Researcher: The target is a DUF6922 domain-containing protein from Candidatus Woesebacteria: MSNKQFPSGLQAVLWSKNLNDLDTDKDKNYIINQVLAFGFLEHLQWLFKTYPKEVVKKTFLNNPIRTYSVKSLDFIKLILFGKKQVDLDEKKYVQHSL

The starting antibody Fv, numbered sequentially along each chain, is: VH: QVQLVQSGAEVKKPGASVKVSCKASGFTIIFDYIHWVRQAPGQRLEWMGWIDIIRDDTIYDAKFQGRVTITRDTSASTAYMELSSLRSEDTAVYYCARAYSLDTGLDVWGQGTLVTVSS VL: DIVMTQSPDSLAVSLGERATINCKSSQSLYDDDLDEDGLAWYQQKPGQPPKLLIYWDSSRASGVPDRFSGSGSGTDFTLTISSLQAEDVAVYYCKQDGSYSTFGGGTKVEIK

Modeller: All the structures and binding effects here are computed, not measured.

Researcher: What does VH Asp103→Thr do? This CDR-H3 aspartate forms a salt bridge with target Lys57 but sits near the like-charged Glu54.

Modeller: Predicted binding is weaker. Threonine keeps only a hydrogen bond to Lys57, and VH Tyr33 and Ser101 each lose a hydrogen bond. The salt bridge seems to outweigh the repulsion.

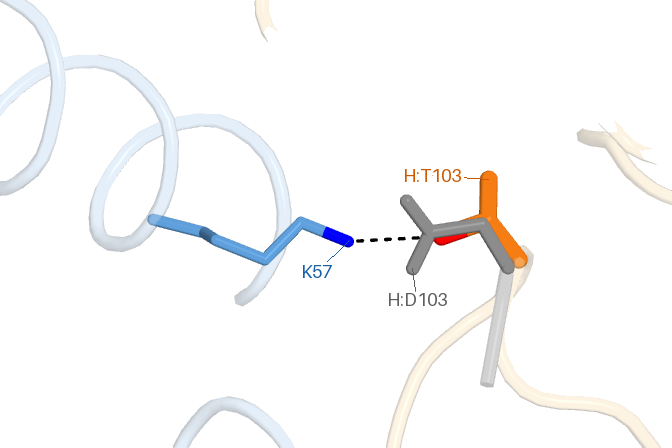
VH Asp103→Thr beside target Lys57, with the old side chain gray, the new one orange and target residues blue. Here and below, any dashes link polar atoms that lie close in one sampled model; the text goes by what most predictions agree on, which may be fewer bonds.

Researcher: And VH Phe31→Met, in CDR-H1? The ring lies against target Leu41, Leu44, Gln45, Phe48 and Ile79, while its backbone hydrogen-bonds to Lys53.

Modeller: That is expected to hurt. Methionine keeps the backbone bond but otherwise reaches only Phe48. VH Tyr100 picks up target Ile79, yet VH Ser101 loses its contacts. A flexible chain probably fills this hydrophobic patch less well than a ring.

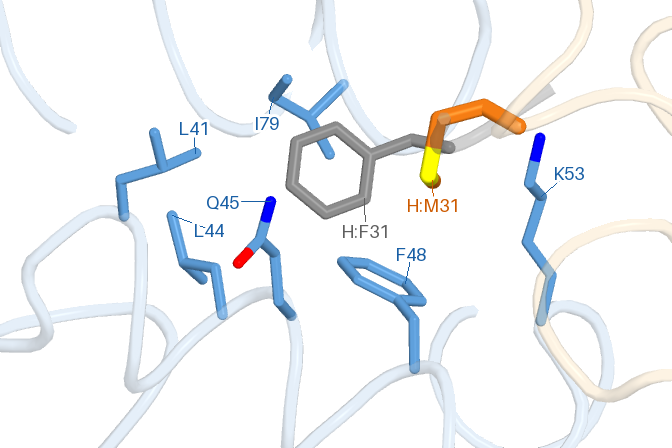
VH Phe31→Met with target Leu41, Leu44, Gln45, Phe48, Lys53 and Ile79.

Researcher: VH Ser101 in CDR-H3 touches target Lys57 and hydrogen-bonds to the Leu80 backbone. What about Ser101→Arg?

Modeller: It is predicted to be severely damaging, and no reliable bound structure emerges. A long, positive side chain may find no room beside Lys57.

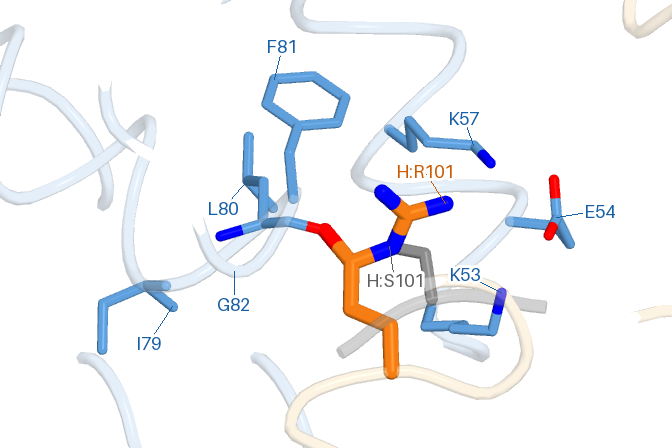
VH Ser101→Arg with target Lys57, Leu80 and their neighbours.

Researcher: How does VH Arg55→Val fare? This CDR-H2 arginine rests against target Lys49, Tyr51 and Pro52 and hydrogen-bonds to the Lys49 backbone.

Modeller: Predicted binding is much weaker, with the placement left uncertain. Valine presumably lacks both the reach and the hydrogen-bond donors to engage this helix end.

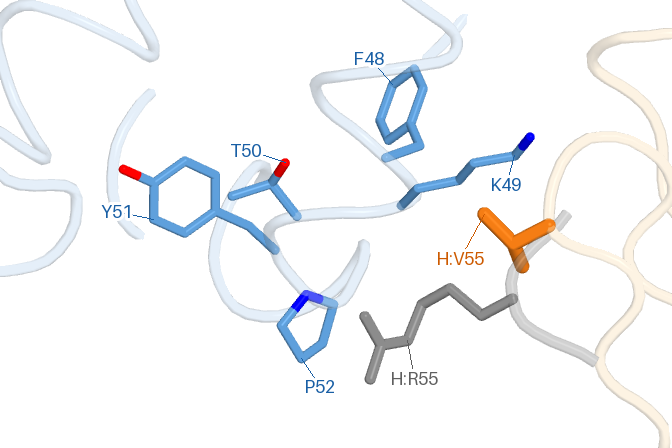
VH Arg55→Val with target Phe48 through Pro52.

Researcher: Consider VH Phe31→Tyr + VH Ile54→Leu + VH Asp107→Glu. Phe31 covers the hydrophobic patch, Ile54 meets target Gln45, Phe48 and Lys49, and Asp107 has no steady partner.

Modeller: Conservative as they look, together they are expected to hurt badly. The complex cannot be modelled with confidence. An added hydroxyl or altered branching could spoil a close fit, but no substitution can be singled out.

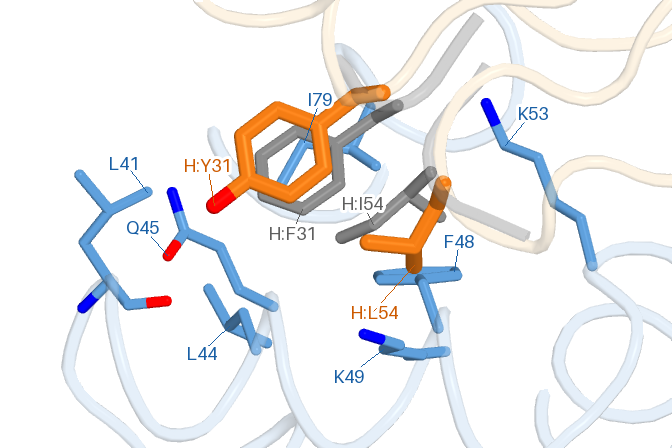
VH Phe31→Tyr + VH Ile54→Leu, overlaid on the earlier design's pose, with target Leu41, Leu44, Gln45, Phe48 and Lys49.

Researcher: What about VL Ser99→Ile? That CDR-L3 serine makes no lasting contact with the target.

Modeller: Predicted binding is stronger, so this design replaces the starting one as the running best. Isoleucine has no steady partner either, so the contacts leave the gain unexplained.

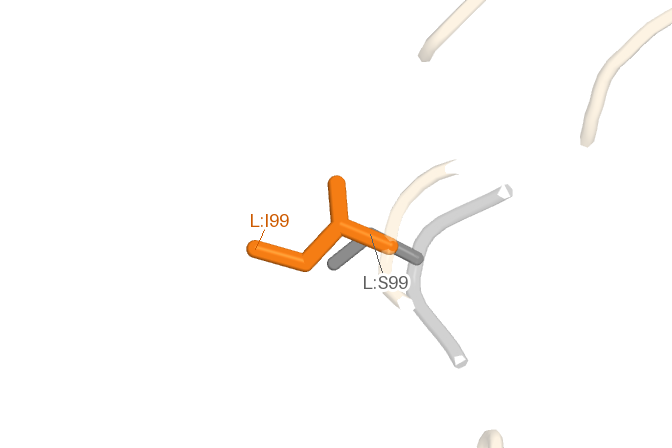
VL Ser99→Ile, with no target residue near enough to draw.

Researcher: On that background, take VH Ile30→Leu + VH Leu102→Ile + VL Tyr55→Leu. Ile30 grazes target Gln45, and Leu102 touches Glu54 and bonds to it through its backbone. Tyr55, in the framework, lies against target Lys83 and hydrogen-bonds to it.

Modeller: The combination is predicted to be very damaging. VH Leu30 settles against Gln45, but VH Ile102 lacks the backbone bond and VL Leu55 loses Lys83. Either loss could contribute.

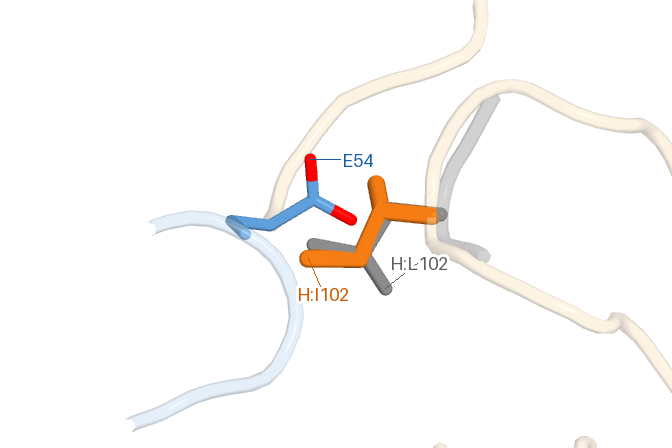
VH Leu102→Ile with target Glu54.

Researcher: And VH Tyr33→Lys + VH Tyr100→Leu + VH Leu102→Thr? Tyr33 touches target Lys53 and, like Leu102, hydrogen-bonds to Glu54. Tyr100 lies against Phe81 and Gly82, its backbone bonded to Lys53.

Modeller: Predicted binding is far weaker, and no dependable arrangement appears. Removing two rings and putting a positive charge near Lys53 may disrupt the centre of the interface, though the effects cannot be separated.

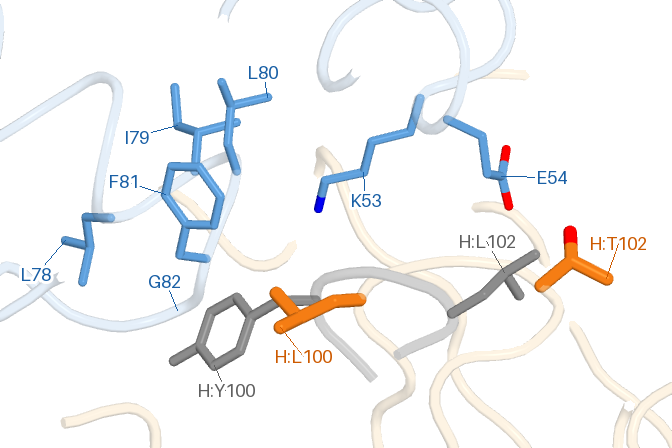
VH Tyr100→Leu + VH Leu102→Thr with target Lys53, Glu54, Phe81 and Gly82.

Researcher: What happens with VH Ser101→Val, replacing the serine that contacts target Lys57 and the Leu80 backbone?

Modeller: It is expected to hurt greatly, and the binding mode is unresolved. Valine and arginine are both bulkier than serine and lack its hydroxyl, which suggests a tight site suited to a small hydrogen-bond donor.

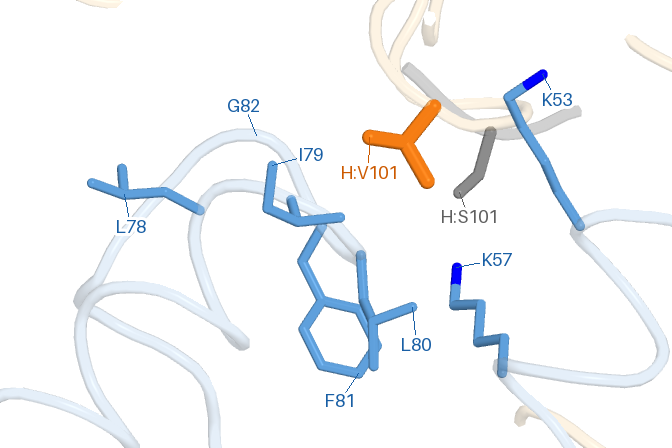
VH Ser101→Val with target Lys57 and Leu78 through Gly82.

Researcher: How about VH Tyr100→Glu, at the ring lying against target Phe81 and Gly82?

Modeller: Much weaker binding is predicted. Glutamate keeps Gly82 and the backbone bond to Lys53 but loses Phe81, and the salt bridge from VH Asp32 to target Lys53 disappears. A carboxylate is probably a poor replacement for a ring on this nonpolar surface.

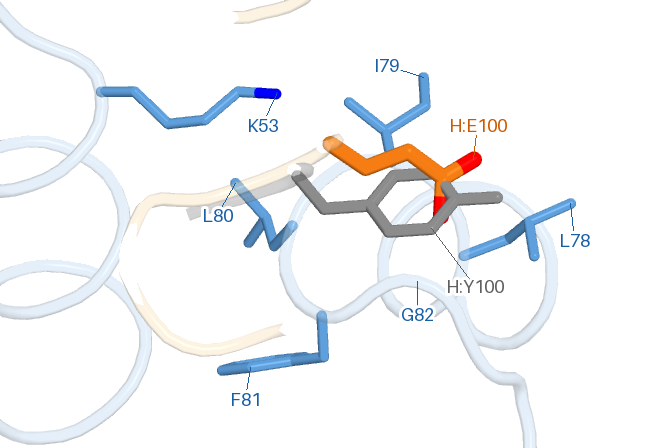
VH Tyr100→Glu with target Lys53, Phe81 and Gly82.

Researcher: Take VH Phe31→Thr + VH Ser101→Ile + VL Asp33→Thr. Phe31 covers the hydrophobic patch, Ser101 bonds to target Leu80, and Asp33 in CDR-L1 forms a salt bridge with target Lys58.

Modeller: This design is predicted to be highly damaging and gives no trustworthy complex. The VH changes echo the earlier single substitutions at those positions, but each one's share is unknown.

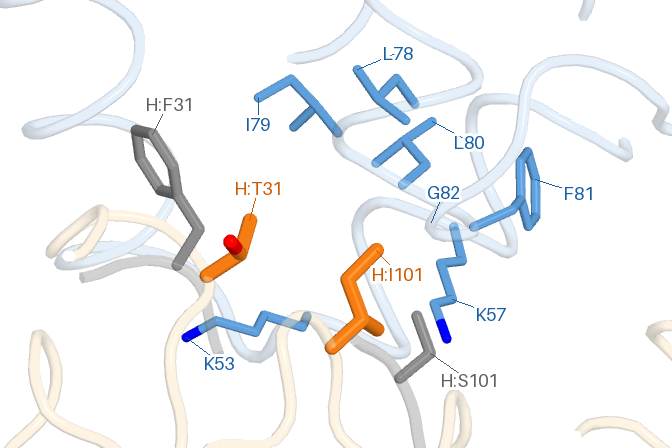
VH Phe31→Thr + VH Ser101→Ile with target Lys53, Lys57, Ile79 and Leu80.

Researcher: What of VH Tyr33→Asn + VH Ile54→Trp + VL Tyr55→Asp? The old residues meet target Lys53 and Glu54, the helix around Phe48, and Lys83, respectively.

Modeller: Predicted binding is again far weaker, with no clear placement. Tryptophan might crowd the helix while the shorter side chains fall short of their partners, but none is isolated here.

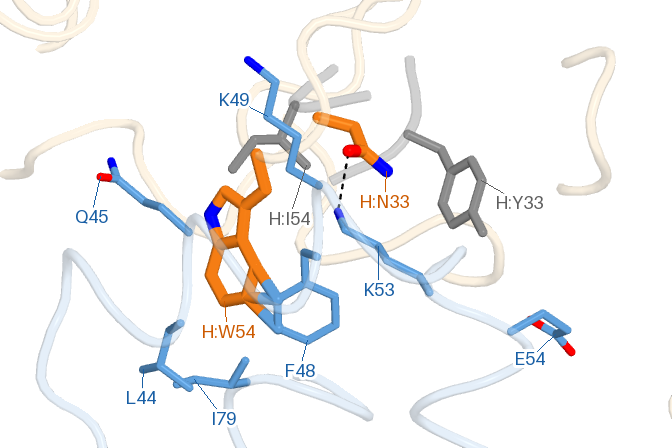
VH Ile54→Trp + VH Tyr33→Asn with target Gln45, Phe48, Lys49, Lys53 and Glu54.

Researcher: And VL Tyr55→Gln alone, replacing the ring that touches and hydrogen-bonds to target Lys83?

Modeller: That is expected to hurt substantially. Glutamine holds no steady contact, and VH Asp32 loses its salt bridge to target Lys53. As with leucine and aspartate here, the missing ring may matter, since hydrogen-bonding ability alone does not seem enough.

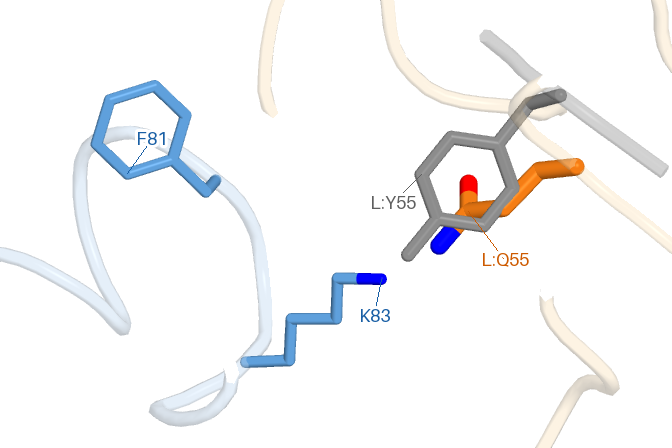
VL Tyr55→Gln with target Phe81 and Lys83.

Researcher: Consider VH Asp56→Gly + VL Glu36→Lys + VL Ser59→Asn. The acidic residues, in CDR-H2 and CDR-L1, have no steady partners, and Ser59 in CDR-L2 just brushes target Lys83.

Modeller: Together they are predicted to be advantageous, and all three join VL Ile99 in the running best. VL Lys36 grazes target Asp87, VL Asn59 still brushes Lys83, and VH Arg55 gains target Phe48. A better charge match near Asp87 or a more flexible CDR-H2 could contribute, but the credit cannot be divided.

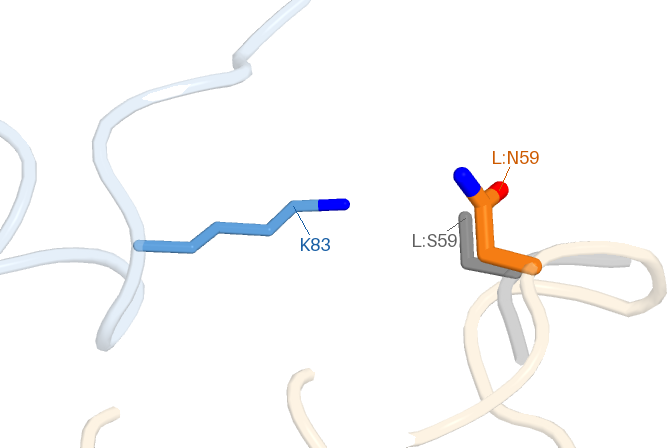
VL Ser59→Asn with target Lys83.

Researcher: What does VL Ala61→Glu do? This CDR-L2 alanine has no stable target contact.

Modeller: It is expected to help, and it enters the running best. Glutamate forms a salt bridge with target Lys84, which also gains a salt bridge from VH Asp107 and contact with VH Thr104. VL Lys36 now pairs with target Asp87, though VL Tyr55 loses its hydrogen bond to Lys83. The added charge probably helps anchor this target loop.

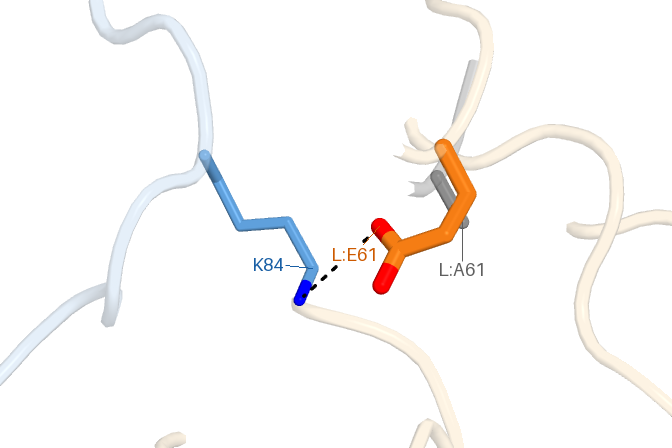
VL Ala61→Glu with target Lys84.

Researcher: Which design is best overall?

Modeller: The one carrying VH Asp56→Gly + VL Glu36→Lys + VL Ser59→Asn + VL Ala61→Glu + VL Ser99→Ile. Its predicted binding is much stronger than the starting design's, and its interface is modelled confidently.

Its sequence is: VH: QVQLVQSGAEVKKPGASVKVSCKASGFTIIFDYIHWVRQAPGQRLEWMGWIDIIRGDTIYDAKFQGRVTITRDTSASTAYMELSSLRSEDTAVYYCARAYSLDTGLDVWGQGTLVTVSS VL: DIVMTQSPDSLAVSLGERATINCKSSQSLYDDDLDKDGLAWYQQKPGQPPKLLIYWDSNRESGVPDRFSGSGSGTDFTLTISSLQAEDVAVYYCKQDGIYSTFGGGTKVEIK

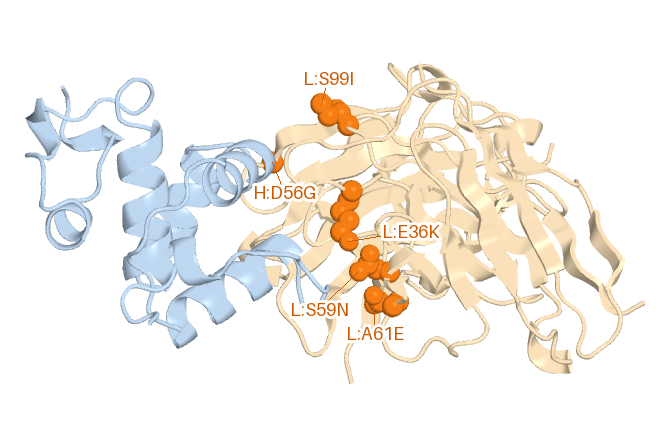
The final complex, with the target pale blue, the binder pale orange and side chains that differ from the start as orange spheres.

Researcher: So what does this target want from a binder?

Modeller: The predictions favor keeping the core intact. That means aromatic rings at VH Phe31, on the patch around target Phe48, at VH Tyr100 against target Phe81, and at VL Tyr55 beside the loop containing target Lys84. They favor small, polar VH Ser101 at the target's Leu80 backbone, long VH Arg55 by target Lys49, and acidic VH Asp103 facing target Lys57. VH Tyr33, Ile54 and Leu102 also sit in the interface, though they were changed only in combinations.

The predicted gains come from positions that had little or no target contact, and the best design matches charges at the rim, with VL Glu61 facing target Lys84 and VL Lys36 facing target Asp87. The changes to avoid are removing the core rings, enlarging VH Ser101, shortening VH Arg55 and neutralizing VH Asp103.